Scientist: The target is the HTH-type transcriptional regulator Xre from Eubacteriales: MFYDVYCALCEKNGLTPSGAASKIGFNRASVTVWKNTGKAPKQELLLKIADFFGVTTDYLLTGDENKKAPTQEGERKVSDDDIKFALWGTREIDDDVLDRVKQFAKFAQENEKNK

The starting binder is an antibody Fv, numbered sequentially along each chain: VH: QVQLVQSGAEVKKPGSSVKVSCKASGYTITNYAMHWVRQAPGQGLEWIGYILLSDGDIEYNQKFKDKATITADESTNTAYMELSSLRSEDTAVYYCARLDEGLDYWGQGTLVTVSS VL: DIQMTQSPSTLSASVGDRVTITCSASSSVKNVHWYQQKPGKAPKLLIYTTNSLESGVPARFSGSGSGTEFTLTISSLQPDDFATYYCHQDLNTPWTFGQGTKVEVK

Here is the predicted structure of the unmutated complex.
């Protein structure tokens, strides 16, 4: 899992896995260890890799696109009223209606994963 | 737990050869590079080369390219280093060491003494 | 080849002293590793990637540096710390060690 995320980030940045290792400052044989064992680097190297690519360590460990960017939005979260306004142009929407829309979106996503 | 156990000390005459073994336990040697490092009496550490079986990769320090031959046997989980055409300056302790982030596990060392 | 030069070659110290060992590379190496070796024993990894402590290594050990200059520091020397210390680069072949620094009892 970590190996696949690392390789994908290297590709997006026009780097080989070995080329990125050289720029970050670790031995390229570590990449082979991650490939062969499925393990991730220890915490300090993981942080250096995350910093180099501008992503979170959670993204590196999980591949979860929702965690890719560093958390710089801690000051503001999207509220239900913001969602209501974005979807309907008004905040005058029952919470039950919004909850049904959220459930439908969740079910649609789950059906796509099951394919 | 990871452990590397090397073969015993050797006394050799100039011109002969020696084969040092390094048996790994606690992990599979195909998954990690195995390095060989030497230390002459009273001297520092000098890298010889490595083998990484999963990639079919063997690399030598150019200084040792005609001296050392590094191999491994996956079925016995054992790495080997053979030194040929021994000379007195080849007298040293020879270590195997596994690479991860740094050389994290080392064998106990094998003293090779070359004397007439 | 990248030469790694340690300073000092020998250091006399007492228990409780702050000990600093320097490692200079002939060209930039990004990171180094540090090893401890006691007589008759194999080297032991202390610090990987310049400043990261290997598991089980006491917190009195620390590493720092970048580029061509790196340091190993023992904040309060203990009896177990009298040993020889080596820095190591494994980014450019041939992979090279410093010549070693012997820390001995004063």
């Amino acid at each position: 899992m970590f190996y696949d995320v690392y390789c994908a980030l290297c590709e997006k940045n026009g780097l080989t896995p070995s080329g990125a290792a050289s720029k970050i400052g670790f031995n390229r044989a570590s990449v082979t260890v991650w490939k062969n064992t499925g393990k991730a680097p220890k915490q300090e190297l993981l942080l250096k890799i995350a910093d180099f690519f501008g992503v979170t360590t959670d993204y590196l460990l999980t591949g979860d696109e929702n965690k890719k960017a560093p958390t710089q939005e801690g000051e503001r979260k999207v509220s239900d009223d913001d969602i209501k306004f974005a979807l309907w142009g008004t905040r005058e929407i029952d919470d039950d209606v919004l909850d049904r829309v959220k459930q439908f979106a969740k079910f649609a996503q789950e059906n796509e994963k099951n394919k | 737990q990871v452990q590397l156990v090397q073969s015993g000390a050797e006394v050799k005459k100039p011109g002969s050869s020696v084969k040092v073994s390094c048996k790994a336990s606690g992990y599979t040697i195909t998954n990690y590079a195995m390095h060989w490092v030497r230390q002459a009496p009273g001297q520092g550490l000098e890298w010889i080369g490595y083998i990484l079986l999963s990639d079919g990769d063997i690399e030598y320090n150019q200084k040792f390219k005609d001296k050392a031959t590094i191999t491994a046997d996956e079925s016995t989980n054992t790495a080997y280093m053979e030194l040929s055409s021994l000379r007195s300056e080849d007298t040293a302790v020879y270590y195997c060491a596994r690479l991860d982030e740094g050389l994290d596990y080392w064998g106990q060392g094998t003293l090779v003494t070359v004397s007439s | 080849d990248i030469q790694m030069t340690q300073s000092p070659s020998t250091l006399s110290a007492s228990v409780g002293d702050r000990v600093t060992i320097t490692c200079s590379a002939s060209s930039s190496v990004k990171n180094v590793h540090w090893y401890q070796q006691k007589p008759g024993k194999a080297p032991k990894l202390l610090i990987y990637t310049t400043n990261s402590l290997e598991s089980g290594v006491p917190a009195r050990f620390s590493g720092s540096g970048s580029g061509t200059e790196f340091t190993l520091t023992i904040s309060s020397l203990q009896p177990d710390d009298f040993a020889t210390y080596y820095c190591h680069q494994d980014l450019n072949t041939p992979w090279t060690f410093g010549q070693g620094t012997k820390v001995e009892v004063k």

How does it sit?

Colleague: All structures and binding effects here are computed, not measured. VH lies along the target helix spanning R28 to T37, while its CDR-H3 reaches target K39 and K42. VL covers the target loop from G25 to N27 and the stretch from K42 to K48.

Scientist: VH Y32 rests against target V33 and T37, VL E54 pairs with target K42, and VL L91 touches target G25 and F26. After VH Y32->R, VL E54->D and VL L91->Y, does binding go down?

Colleague: Yes, predicted binding drops sharply. No reliable pose emerges, and the three effects cannot be separated.

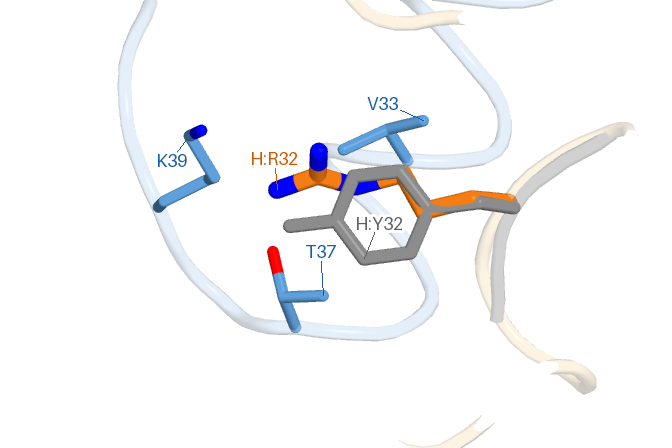
VH Y32->R overlaid on the earlier pose near target V33, T37 and K39, with the old side chain gray, the new orange and the target blue. These views use one predicted model apiece and draw its polar contacts as dashes; the text follows the consensus of the predictions, so the two can differ.

Scientist: VH N31 touches target N36 and T37, hydrogen-bonding to N36 through its backbone. Is N31->D a gain-of-binding mutation?

Colleague: No, predicted binding is about neutral, so the starting design stays. Aspartate keeps those contacts, probably because its shape is similar and the bond uses the backbone.

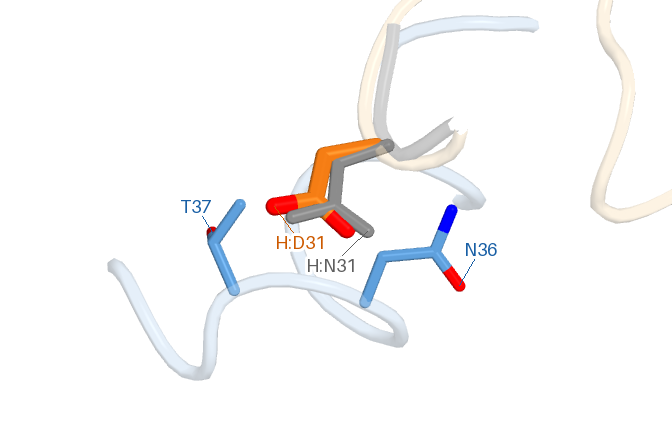
VH N31->D beside target N36 and T37.

Scientist: In CDR-H2, VH L52 touches target T32 and VH D55 hydrogen-bonds to it. How does a candidate with VH N31->D, L52->F and D55->E compare with the running best?

Colleague: It outperforms it in predicted affinity, and all three carry forward. VH F52 reaches target A29 as well as T32, while VH E55 touches T32 without the bond here. The ring may cover the helix better, though this candidate alone cannot assign credit.

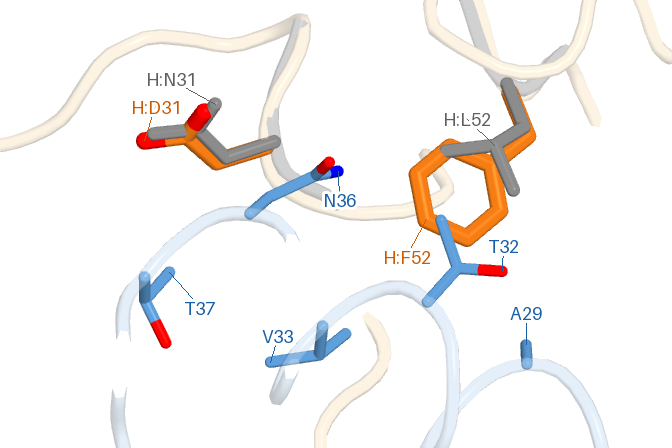
VH N31->D and L52->F with target A29, T32, N36 and T37.

Scientist: VH E55 now leans on target T32. Does reverting it, E55->D, lower binding?

Colleague: No, modelled binding stays about level, and glutamate remains. Aspartate only grazes T32. With VH N31->D also neutral alone, VH F52 seems the likeliest source of the earlier gain.

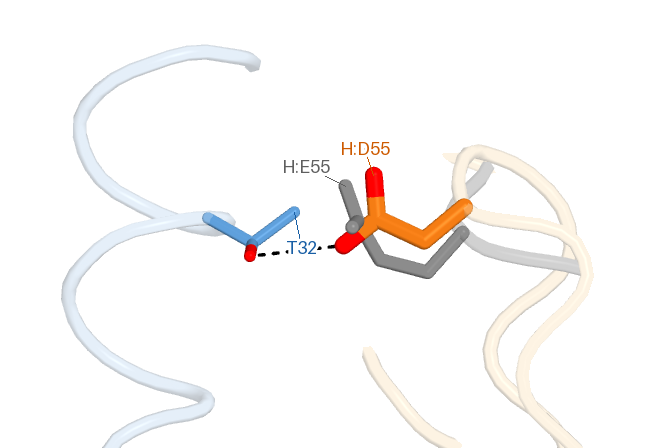
VH E55->D beside target T32.

Scientist: VL K30, in CDR-L1, bonds to the backbone of target K23 and touches G25. Should K30->Y count as a gain?

Colleague: No, it loses predicted binding. Tyrosine lies against target I24 and G25 without that bond. Lysine's flexible, charged tip may better suit the backbone oxygens at this helix end.

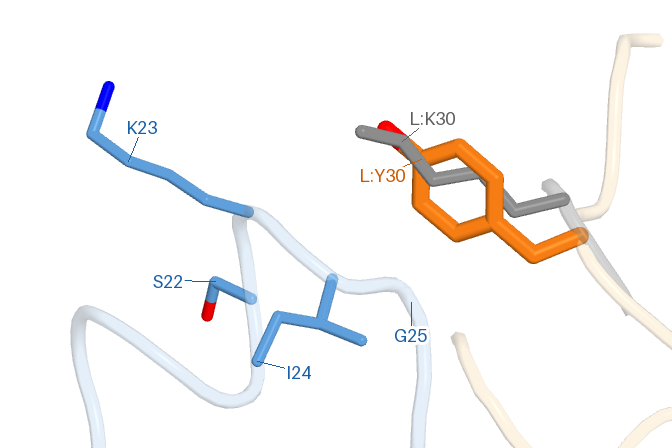
VL K30->Y near target K23, I24 and G25.

Scientist: VL N51, in CDR-L2, only brushes target E44. How does N51->S compare?

Colleague: It is predicted to bind better and becomes the running best. Serine also hardly reaches E44 in this model, so the contacts don't explain the gain.

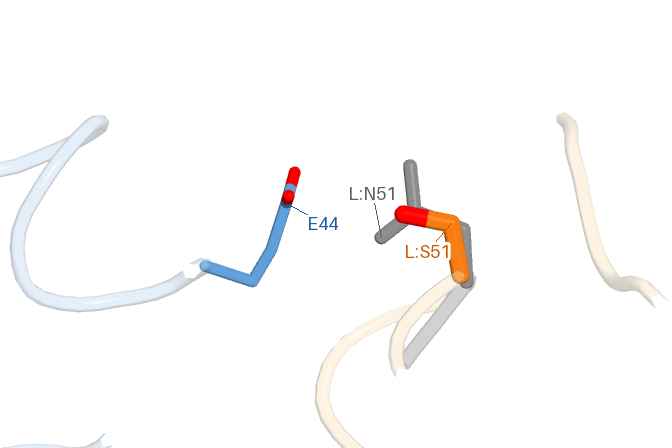
VL N51->S beside target E44.

Scientist: VH D31 meets target N36 and T37, VH F52 covers target A29 and T32, and VH E55 now bonds to target R28 and T32. After D31->S, F52->I and E55->I, does binding fall?

Colleague: Yes, steeply in the prediction, leaving no dependable pose. Losing the ring or the salt bridge to R28 could matter, but neither is isolated.

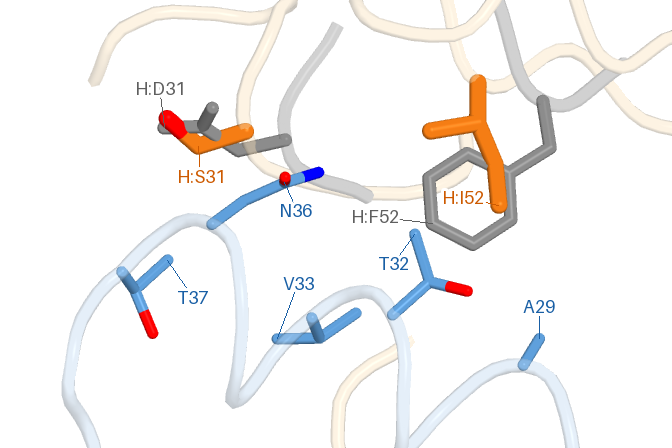
VH F52->I and D31->S with target A29, T32, N36 and T37.

Scientist: VH D31 and S54 both hydrogen-bond to target N36, and VH D100 pairs with target K39. Do D31->E, S54->L and D100->Y together gain binding?

Colleague: No, the computed loss is large. VH Y100 touches target V33, W34 and K42 and bonds to W34 and the A40 backbone, but the salt bridge and both N36 bonds disappear. The new contacts apparently cannot replace those polar ones.

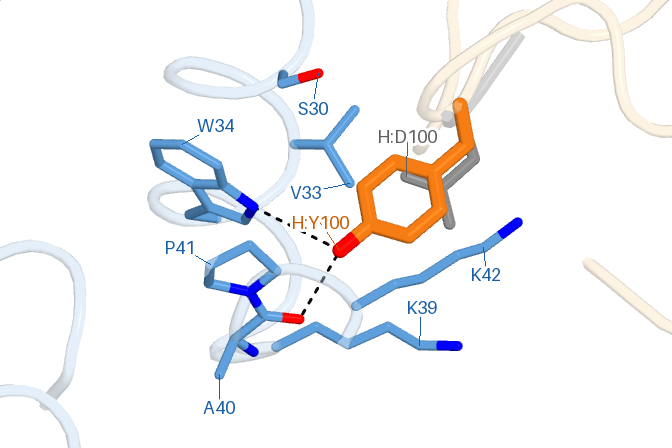
VH D100->Y among target V33, W34, K39, A40 and K42.

Scientist: VH F52 covers target A29 and T32. How does F52->G alone compare with the running best?

Colleague: It falls far short in predicted affinity, with no trustworthy pose. Removing the side chain probably leaves that helix face uncovered.

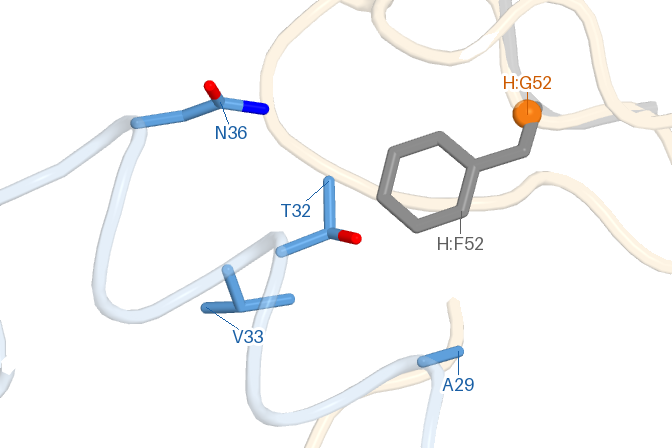
VH F52->G near target A29 and T32.

Scientist: VH L99, in CDR-H3, sits against target N27. Does binding go down after L99->G?

Colleague: Yes, modelled binding plunges. Glycine loses N27 and merely skims target V33, and a salt bridge from VH D57 to target R28 goes too. Leucine's bulk likely helps seat the target loop.

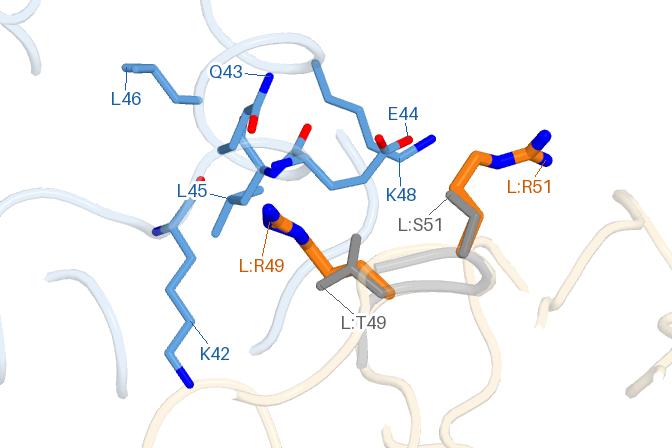
VH L99->G near target N27 and A29.

Scientist: That skips a candidate, which comes just before L99->G. VL T49 contacts target E44 and K48, VL S51 grazes E44, and VL D90 bonds through its backbone to target N27. Are T49->R, S51->R and D90->K together a gain?

Colleague: No, predicted binding is far weaker, and the pose is uncertain. So much added positive charge may suit this lysine-rich surface poorly, but no single mutation can be blamed.

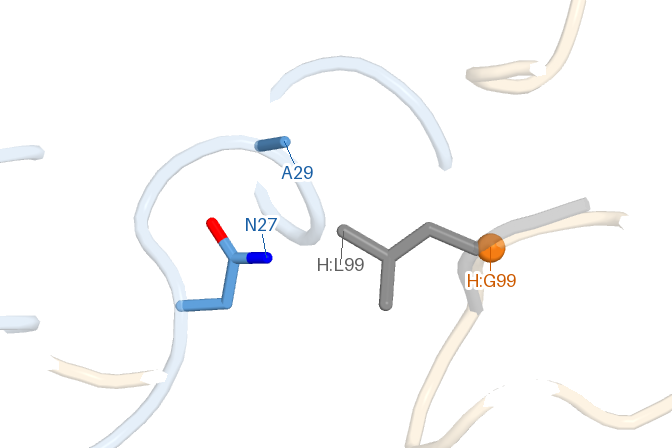
VL T49->R and S51->R overlaid on the earlier pose near target E44 and K48.

Scientist: VH S54 hydrogen-bonds to target N36. How does S54->F compare?

Colleague: Its predicted affinity is far lower, and no convincing pose forms. Phenylalanine lacks the hydroxyl and may be too bulky here.

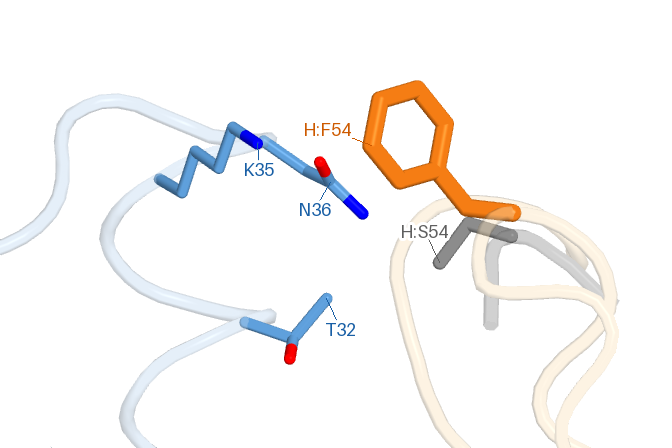
VH S54->F near target T32, K35 and N36.

Scientist: VH Y32 lies on target V33 and T37, VH F52 on target A29 and T32, and VL L91 currently lacks a steady contact. After VH Y32->W, VH F52->N and VL L91->W, does binding drop?

Colleague: Yes, heavily in the prediction, with no settled pose. Losing phenylalanine may contribute, as with F52->G, but either tryptophan could also interfere.

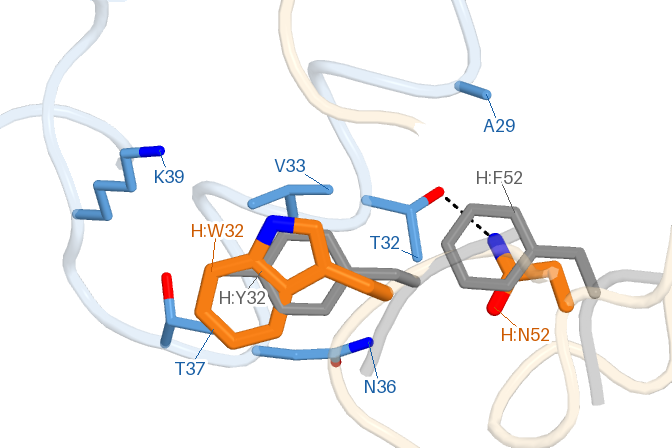
VH Y32->W and F52->N with target A29, T32, V33 and T37.

Scientist: VL N31 hydrogen-bonds to the backbone of target G25. Should VL N31->D count as a gain?

Colleague: No, it loses modelled binding despite a new salt bridge to target K48. The G25 bond goes, as does VL T49's contact with K48. Aspartate cannot donate a hydrogen bond as asparagine does, which may outweigh the charge pairing.

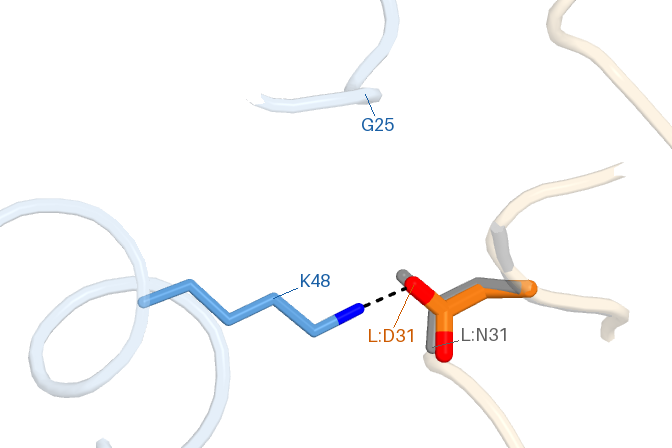
VL N31->D near target G25 and K48, with the old binder overlaid on the new pose.

Scientist: VL S52, in CDR-L2, rests against target E44. How does S52->G compare with the running best?

Colleague: It far outperforms it in predicted affinity and carries forward. Glycine scarcely contacts E44, but VL Y48 now lies against that residue and bonds to the backbones of target Q43 and E44. Trimming the side chain may give the tyrosine room to settle at the helix start.

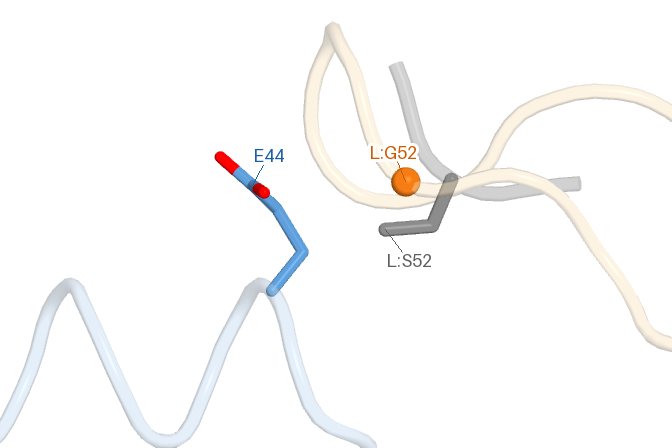
VL S52->G beside target E44.

Scientist: That framework residue, VL Y48, also touches target K42. Does binding go down after Y48->R?

Colleague: Yes, the predicted drop is large. The pose shifts, arginine ends up near the similarly charged target R28, and VL E54 loses its salt bridge to K42. Lost ring contacts and charge repulsion plausibly both contribute.

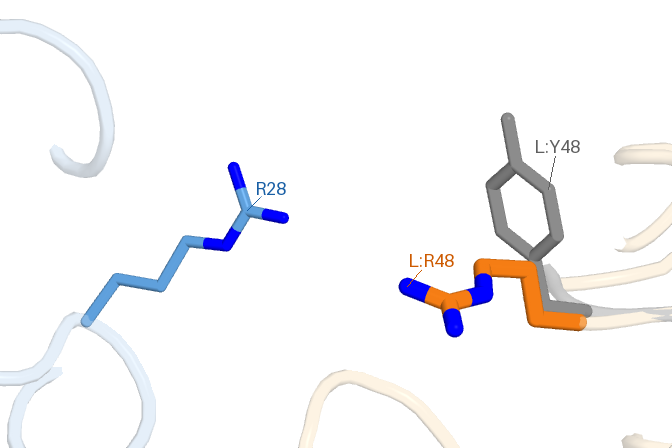
VL Y48->R near target R28, with the old binder overlaid on the new pose.

Scientist: VL T49 touches target E44 and K48. Is T49->I a gain-of-binding mutation?

Colleague: No, computed binding is roughly neutral, so threonine stays. Isoleucine keeps both contacts and adds target F26, suggesting that a similarly branched side chain fits without adding much.

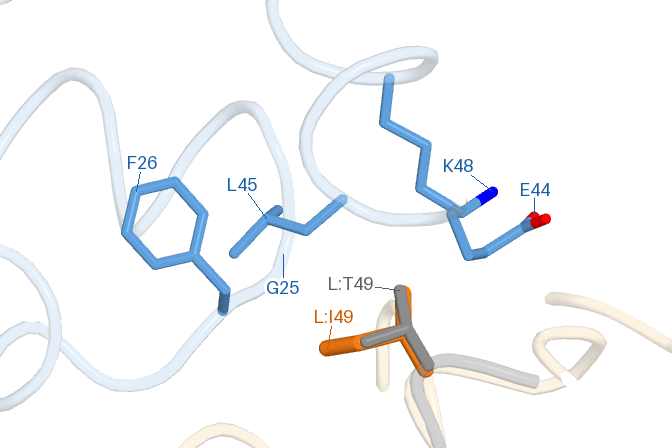
VL T49->I with target F26, E44 and K48.

Scientist: Which design is best overall?

Colleague: The one carrying VH N31->D, L52->F and D55->E with VL N51->S and S52->G. It is predicted to bind far better than the start, with a confidently modelled interface in which VL S51 hydrogen-bonds to target E44. Its sequence is: VH: QVQLVQSGAEVKKPGSSVKVSCKASGYTITDYAMHWVRQAPGQGLEWIGYIFLSEGDIEYNQKFKDKATITADESTNTAYMELSSLRSEDTAVYYCARLDEGLDYWGQGTLVTVSS VL: DIQMTQSPSTLSASVGDRVTITCSASSSVKNVHWYQQKPGKAPKLLIYTTSGLESGVPARFSGSGSGTEFTLTISSLQPDDFATYYCHQDLNTPWTFGQGTKVEVK

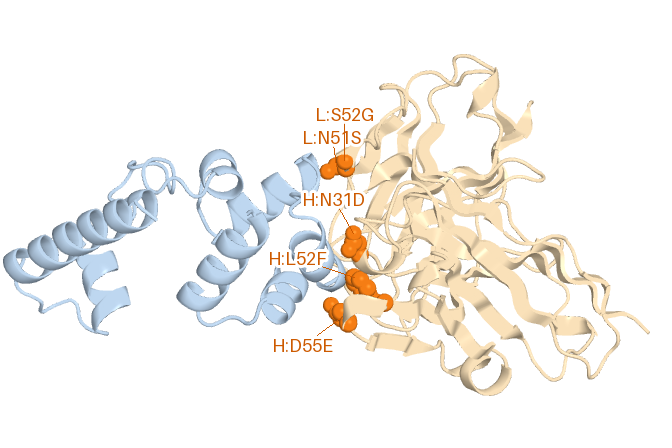
The final complex, with the target pale blue, the binder pale orange and changed side chains as orange spheres.

Scientist: What does this target want from a binder?

Colleague: On VH, the predictions favor an aromatic F52 over target A29 and T32, a small polar S54 beside target N36, and hydrophobic L99 against target N27. They also lean toward keeping VH Y32 and the acidic VH D100, though that evidence comes only from combined mutations.

On VL, they favor Y48 against target K42 to E44 with glycine at position 52, serine at 51, and the hydrogen-bond donors K30 and N31 near target G25. They disfavor stripping VH F52 or L99 to glycine, putting bulk at VH 54, trading VL N31's hydrogen bond for a salt bridge, and adding arginine opposite target K42 to K48.